The starting design is a 72-residue minibinder that rests its second and third helices against the target, the sulfite reductase [NADPH] flavoprotein alpha-component from Micrococcales. All structures and binding effects here are computed, and none has been tested experimentally.

Target: MKFTVLYGTESGNSELIAEDLGAKLRETHDDVEVFDLQDFDPAGLVPERFVVIVCSTHGEGDPPNTALPFIEAFDAAPPTLGGVRYAVFGLGDTFYEETYSQGSEHLDRRFAAQGAVRVGEYGRHDASSWDLGSDVALEWLPGVLDAASVAA

Starting design: SFYETFAAIVAAGNMNLEEIRGLKIAIQDRIFEVRLTGPGDPAADREVMLLRELLERLGENFEREEEREARQ

The predicted pose of the binder on its target:
């Protein structure tokens, strides 16, 4: 299985998490690529590659600034994503209840609207918790991989 | 150092829940900063390891204080 890990970040936390996930996937898979969303063309979303999205929340539930070029390109020429499978790991803070993890939901909605299927549970890290985001993401990943192997 | 300063505060163990949460945020922020600016540096890796241990000890203190307040 081939993986594309995409991150959108405010302060670099999503980037570190994406790199940790990428390194973990490379322990068992040969073809793992990690990209900043601002550097990734939506046309690169293909059924042959499983997508893992790691995305923070900016301001009042907005995508992070580094995700905006991807979203603009996506909206300008929406790709057909039938056959694409993906997983989402969202960063947020339950202290800001109304905007918790909404940044990643902007991407989830767009993928689903174009026919992609989210596999496994929606992963979330709460900055108010005692957990570190990378630890939560690494504990979440096996469930995604199990679901992806069944759905294949 | 950051670690030495905050390790002494954690070891003293006389903080209320609000003070413990503030220290949690400071330690978590430091772990993030060290990882961002020093990937692959053995000194940075060692600091992250120590800060993770400190965060664990602080979490144990938080749980005990949370239980104490819940009984009141």
């Amino acid at each position: 299985m081939k993986f594309t890990v995409l991150y959108g970040t405010e302060s670099g936390n999503s980037e570190l998490i994406a790199e940790d996930l990428g390194a973990k996937l490379r322990e068992t898979h040969d073809d793992v690529e990690v990209f900043d969303l601002q550097d990734f063309d939506p046309a690169g979303l293909v059924p042959e590659r499983f997508v893992v999205i790691v995305c923070s929340t900016h301001g009042e539930g907005d995508p992070p600034n580094t995700a905006l070029p991807f979203i603009e390109a996506f909206d300008a020429a929406p790709p057909t994503l039938g056959g694409v499978r993906y997983a989402v790991f969202g960063l947020g803070d339950t202290f800001y209840e109304e905007t918790y993890s909404q940044g990643s939901e902007h991407l989830d909605r767009r993928f689903a609207a174009q026919g992609a299927v989210r596999v496994g549970e929606y992963g979330r890290h709460d900055a108010s918790s005692w957990d570190l985001g990378s630890d939560v993401a690494l504990e979440w990943l096996p469930g995604v991989l199990d679901a992806a192997s069944v759905a294949a | 150092s950051f670690y030495e300063t905050f390790a002494a505060i954690v070891a003293a163990g006389n903080m209320n829940l609000e003070e413990i949460r503030g220290l949690k945020i400071a330690i978590q922020d430091r772990i993030f900063e060290v990882r961002l600016t020093g990937p692959g540096d053995p000194a940075a890796d060692r600091e992250v390891m120590l800060l993770r241990e400190l965060l664990e000890r602080l979490g144990e203190n938080f749980e005990r204080e949370e239980e104490r307040e819940a009984r009141q």

The binder's Ile20, Lys24, Leu55, Leu58 and Phe62 gather around Trp130 in a target loop, while its Ile31 meets nearby Leu132. Two binder arginines, Arg35 and Arg52, form salt bridges with the target's Asp20 and Asp135, respectively. Each mutant is made from, and compared with, the best sequence so far, called the working design.

The first mutant, F32S, replaces a helix 2 phenylalanine lying against the target's Ser11, Gly12, Asn13 and Leu16. Edited this way, the binder is predicted to bind about as strongly, so the working design stays. Ser32 hydrogen-bonds to Asn13, and binder Leu36 settles against target Gly12 and Glu15, perhaps making up for the ring.

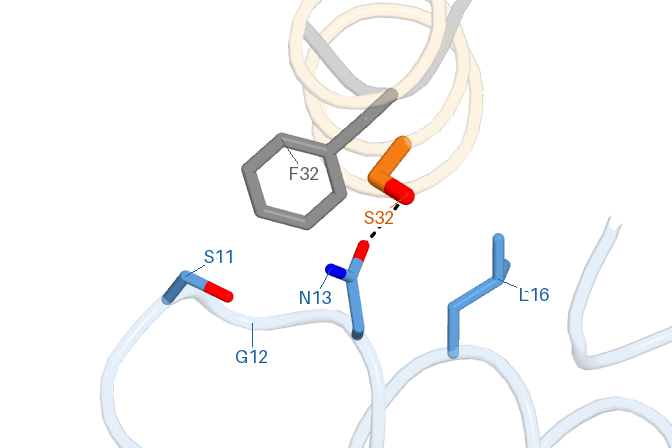
F32S beside target Ser11, Gly12, Asn13 and Leu16, with the old side chain gray, the new one orange and the target's residues blue. Here and below, any dashes link polar atoms that lie close in one sampled model; the description keeps to bonds found in a majority of the models.

Ile25, also on helix 2, has no lasting contact with the target. Introduce I25Y and what you get is an improvement in predicted binding. The tyrosine lies against target Asp93, Tyr96 and Ala127 and hydrogen-bonds to Asp93, so its longer reach and polar tip probably both help. I25Y joins the working design.

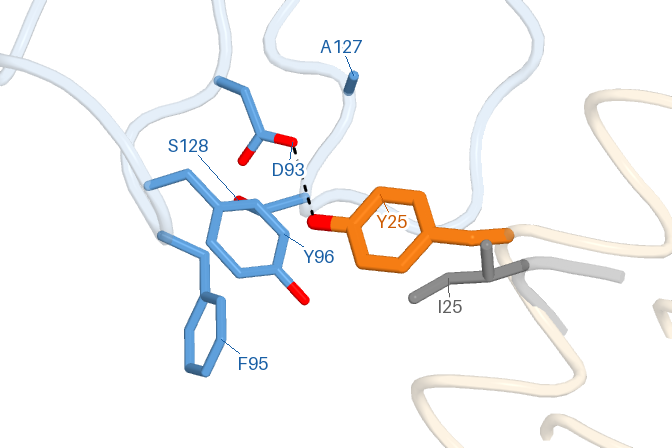
I25Y with target Asp93, Tyr96 and Ala127.

On helix 3, the binder's Phe62 leans on target Trp130. After F62L, the predicted affinity is far lower. The mutant has no reliably modelled placement, which suggests that leucine is a poor stand-in for a broad aromatic face against tryptophan.

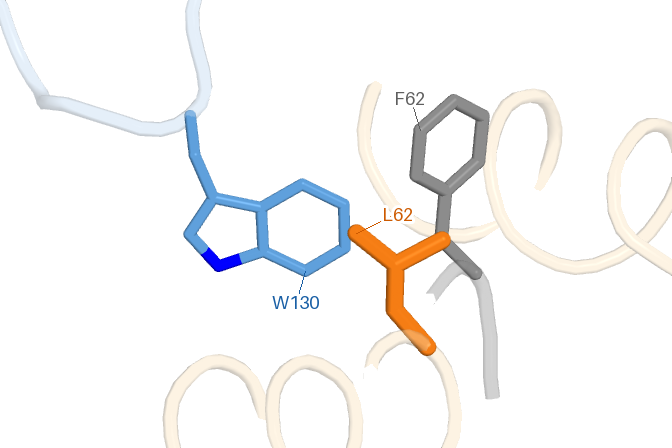
F62L with target Trp130.

Leu36 on helix 2 only grazes target Gly12 and Glu15. With L36Q, the binder is expected to bind much less strongly. The glutamine brushes target Ser11 and Gly12, and binder Lys24 loses its hydrogen bond to the target's Ser128 backbone. These small shifts do not readily explain so large a drop.

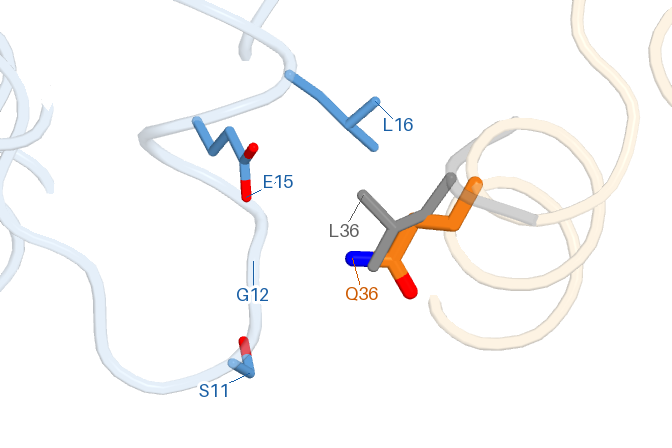
L36Q with target Ser11, Gly12, Glu15 and Leu16.

F62I puts isoleucine in place of the binder ring that rests on target Trp130. The result is a steep decline in predicted binding, with no dependable model of the complex. As with leucine, being hydrophobic does not seem to be enough here.

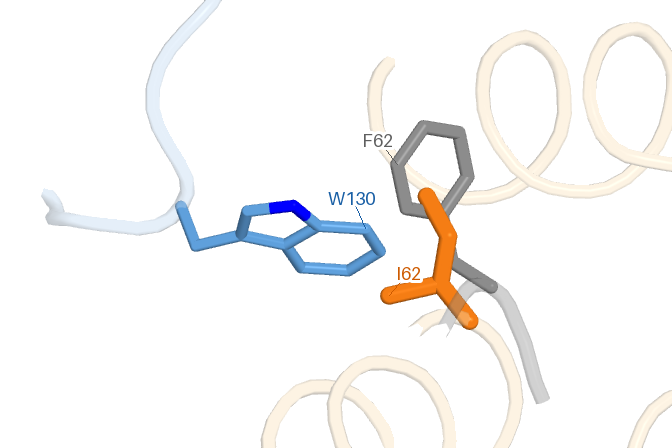
F62I with target Trp130.

Lys24 on helix 2 lies along target Trp130 and hydrogen-bonds to the backbone of Ala127, Ser128 and Ser129. After K24M, the computed affinity is lower. Methionine touches Ser129 and Trp130 but cannot donate those bonds, which is the likely cost. Binder Tyr25 also loses its bond to target Asp93.

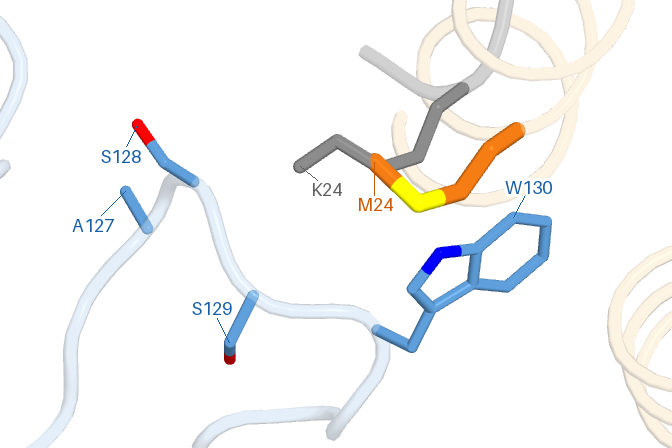
K24M with target Ala127, Ser128, Ser129 and Trp130.

Ile31 on helix 2 sits against target Leu132. If the binder is edited by I31K, it is predicted to bind far less strongly. No convincing bound arrangement emerges, plausibly because a charge is costly to bury against a leucine.

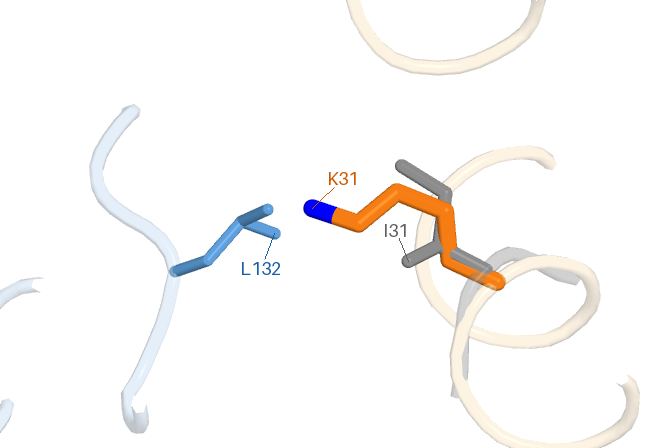
I31K, overlaid on the earlier design's pose, with target Leu132.

The binder's Ile20 meets target Trp130 from helix 2. Introduce I20N and modelled binding declines. Asparagine hardly reaches the ring, and although binder Leu36 picks up target Leu16, that apparently does not repay the lost hydrophobic contact.

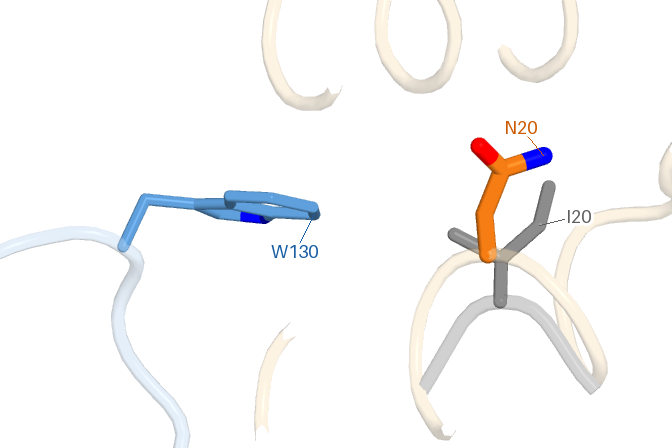
I20N with target Trp130.

Gly59 on helix 3 makes only glancing contact with target Trp130. After G59K, the predicted affinity is higher. Lysine rests against the tryptophan, its long hydrocarbon stem probably covering surface that glycine leaves open. G59K is carried forward alongside I25Y.

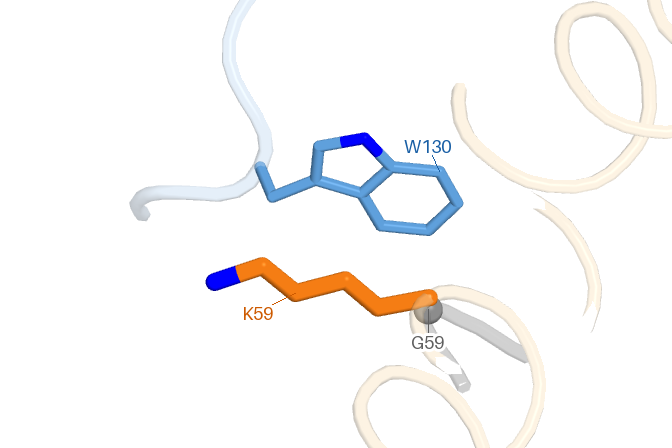
G59K with target Trp130.

R21F/Y25A changes two helix 2 residues: Arg21, which touches target Phe95, and Tyr25, which engages target Asp93, Tyr96 and Ala127. This mutant is expected to bind less strongly. Phe21 only skims target Trp130, Ala25 holds no contact, and binder Lys24 and Gln28 lose bonds to the target backbone at Ala127 and Asp131. The missing tyrosine is a plausible cause, though the pair does not isolate it.

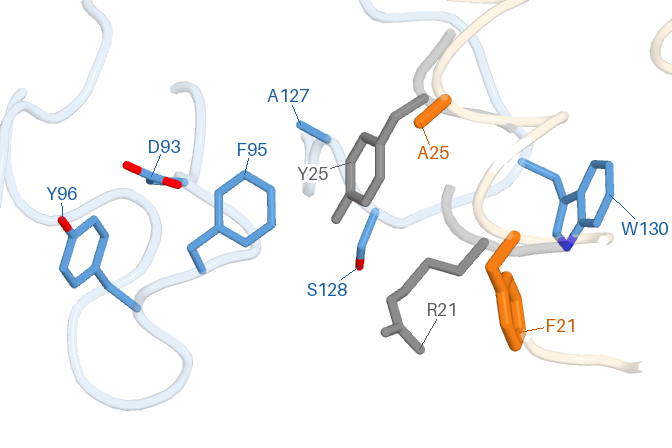
R21F/Y25A with target Asp93, Phe95, Tyr96, Ala127 and Trp130.

Arg35 on helix 2 lies across target Leu16, forms a salt bridge with Asp20 and hydrogen-bonds to Ser134. Introduce R35L and you get a large decline in predicted binding. The complex cannot be modelled with confidence. Leucine might suit Leu16, but it offers nothing to the two polar partners.

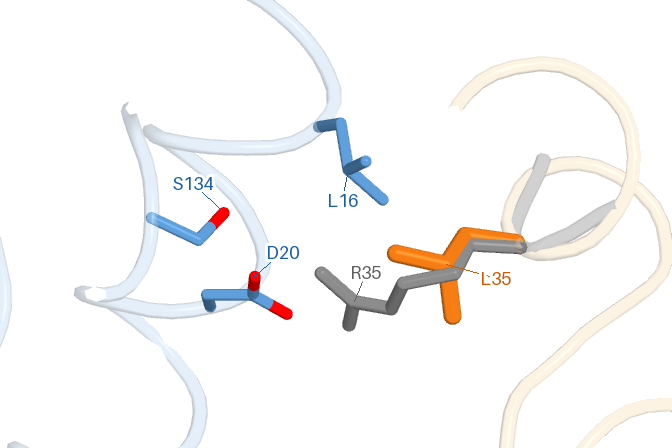
R35L, overlaid on the earlier design's pose, with target Leu16, Asp20 and Ser134.

R35W/L55M replaces that same arginine along with Leu55, a helix 3 neighbor of target Trp130. After these substitutions, the computed affinity is far lower, and the binder's placement is uncertain. Loss of the salt bridge would fit, but the methionine may contribute too.

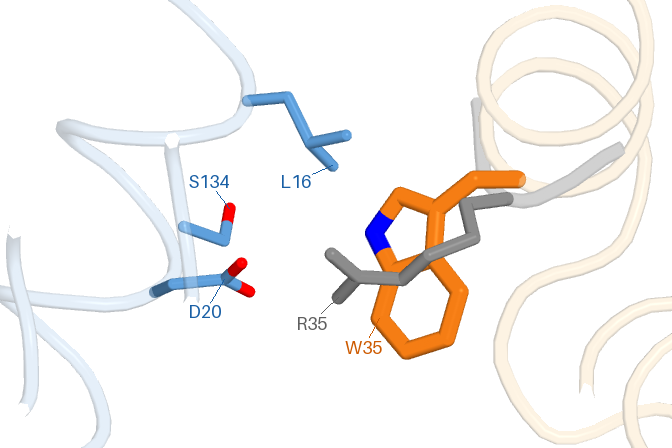
R35W, overlaid on the earlier design's pose, with target Leu16, Asp20 and Ser134.

The binder's Lys24 and Gln28 both bond to the backbone of the target's Trp130 loop, Gln28 at Ser129 and Asp131. With K24F/Q28Y, the binder is predicted to bind much less strongly. There is no trustworthy pose to inspect, but two bulky rings probably disrupt those bonds and crowd the loop.

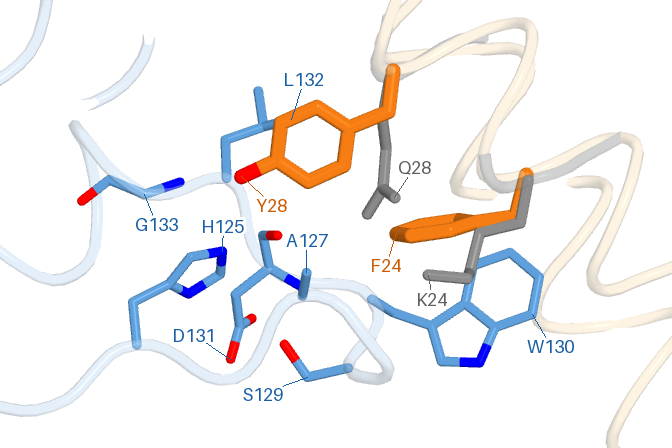
K24F/Q28Y, overlaid on the earlier design's pose, with target Ala127, Ser129, Trp130, Asp131 and Leu132.

R35F/R52L replaces two binder arginines: Arg35, the partner of target Asp20, and Arg52, a helix 3 residue that touches target Leu132 and pairs with Asp135. The result is a large decline in predicted binding, with no reliable placement. Neither new side chain can form a salt bridge, which is the likely problem.

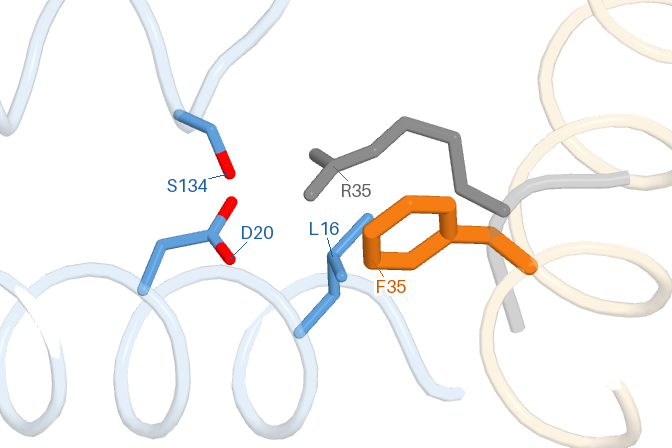
R35F with target Leu16, Asp20 and Ser134.

Leu58, also on helix 3, touches target Trp130. After L58Q, the predicted affinity is about the same, so the substitution is not kept. Glutamine maintains the contact, while binder Tyr25 and Leu55 gain target Ser128 and Leu132, respectively. This spot seems to tolerate a polar group.

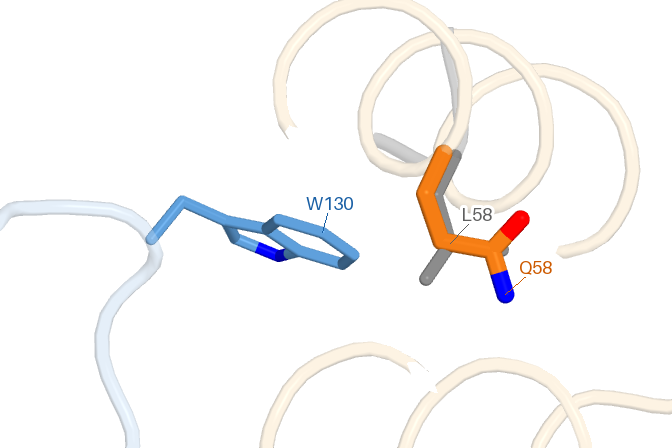
L58Q with target Trp130.

R21K/F62L alters the binder residues that meet target Phe95 and Trp130. After this pair, the predicted affinity is far lower. Leu62 still touches Trp130, but Lys21 has no stable partner. Binder Tyr25 trades target Tyr96 for Ser128, and binder Gln28 loses its bond to target Asp131. Given its effect alone, F62L probably explains much of the drop.

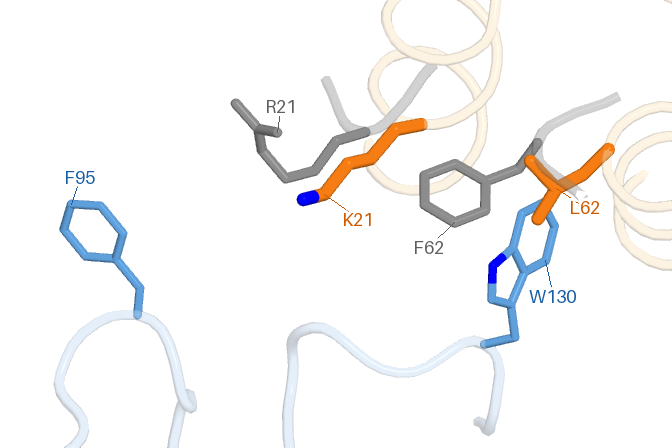
R21K/F62L with target Phe95 and Trp130.

R21V changes only the arginine beside target Phe95. This mutant is expected to bind about as strongly and is not kept. Valine makes no lasting contact, and binder Tyr25 again shifts from target Tyr96 to Ser128, so the Phe95 contact looks dispensable.

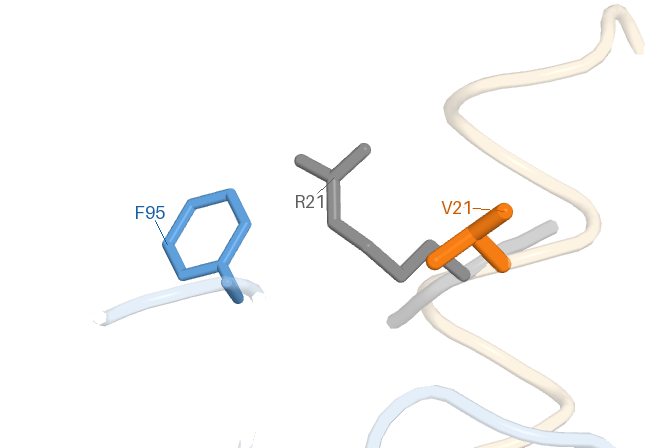
R21V with target Phe95.

The binder's Phe32 and Arg35 share target Leu16, with the arginine also pairing with target Asp20. Introduce F32N/R35W and modelled binding falls sharply. Asn32 keeps only Leu16, and Trp35 scarcely reaches Asp20. Binder Gln28 loses its bond to target Ser129, and binder Arg52 slips off target Leu132. The drop matches the other mutants lacking Arg35, though Asn32 may share the blame.

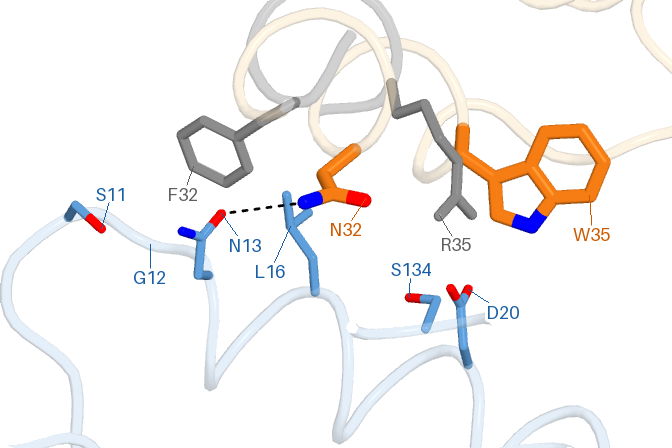
F32N/R35W with target Asn13, Leu16, Asp20 and Ser134.

Q28K/F32V replaces the glutamine bonded to target Ser129 and Asp131 and the ring spanning target Ser11, Gly12, Asn13 and Leu16. After these substitutions, the predicted affinity is higher, and both are kept. Lys28 retains the backbone bonds and adds one to target Ala127, while binder Lys24 gives up its bonds to Ala127 and Ser129. Val32 holds Asn13 and Leu16, binder Leu36 gains target Gly12 and Glu15, and binder Arg35 loses its bond to target Ser134. Lysine's charged tip may suit the loop's carbonyls, but neither substitution can be credited alone.

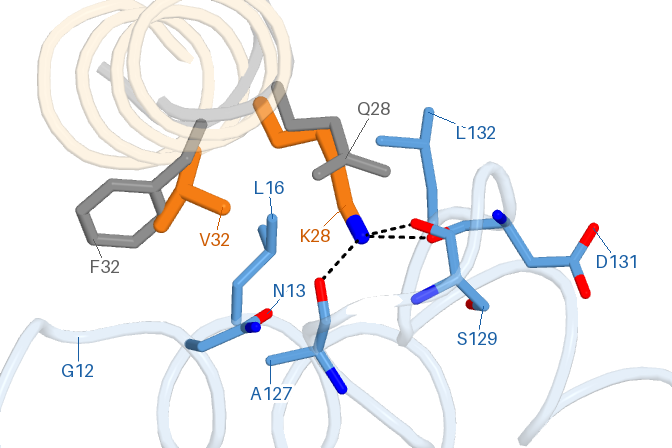
Q28K/F32V with target Asn13, Leu16, Ala127, Ser129 and Asp131.

The best design overall is I25Y/Q28K/F32V/G59K, predicted to bind far more strongly than the start: SFYETFAAIVAAGNMNLEEIRGLKYAIKDRIVEVRLTGPGDPAADREVMLLRELLERLKENFEREEEREARQ

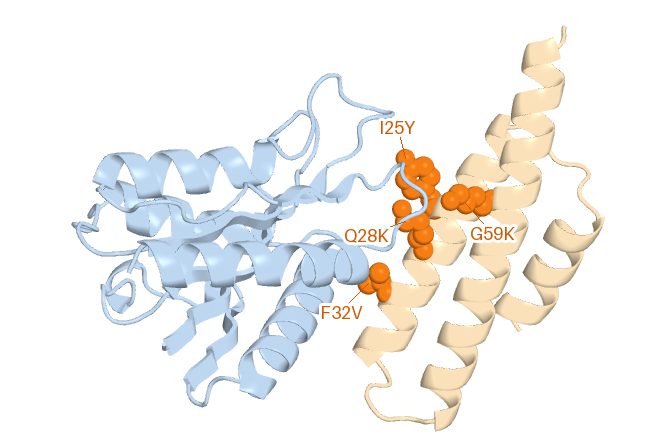
The final complex, with the target pale blue, the binder pale orange and side chains that differ from the start as orange spheres.

The predictions favor a binder that surrounds the target's Trp130 and Leu132. That means an aromatic ring at binder position 62, hydrophobic side chains at 20 and 31, and a long one such as lysine at 59. They also favor hydrogen-bond donors at 24 and 28 for the loop's backbone, tyrosine at 25 to reach target Asp93, and arginine at 35 for target Asp20. Binder Arg52 supplies another salt bridge, though it is never changed alone.

Binder positions 21, 32 and 58 appear more forgiving. The changes to avoid are aliphatic replacements for Phe62, polar or charged residues at 20, 31 and 36, paired bulky rings at 24 and 28, and any loss of Arg35.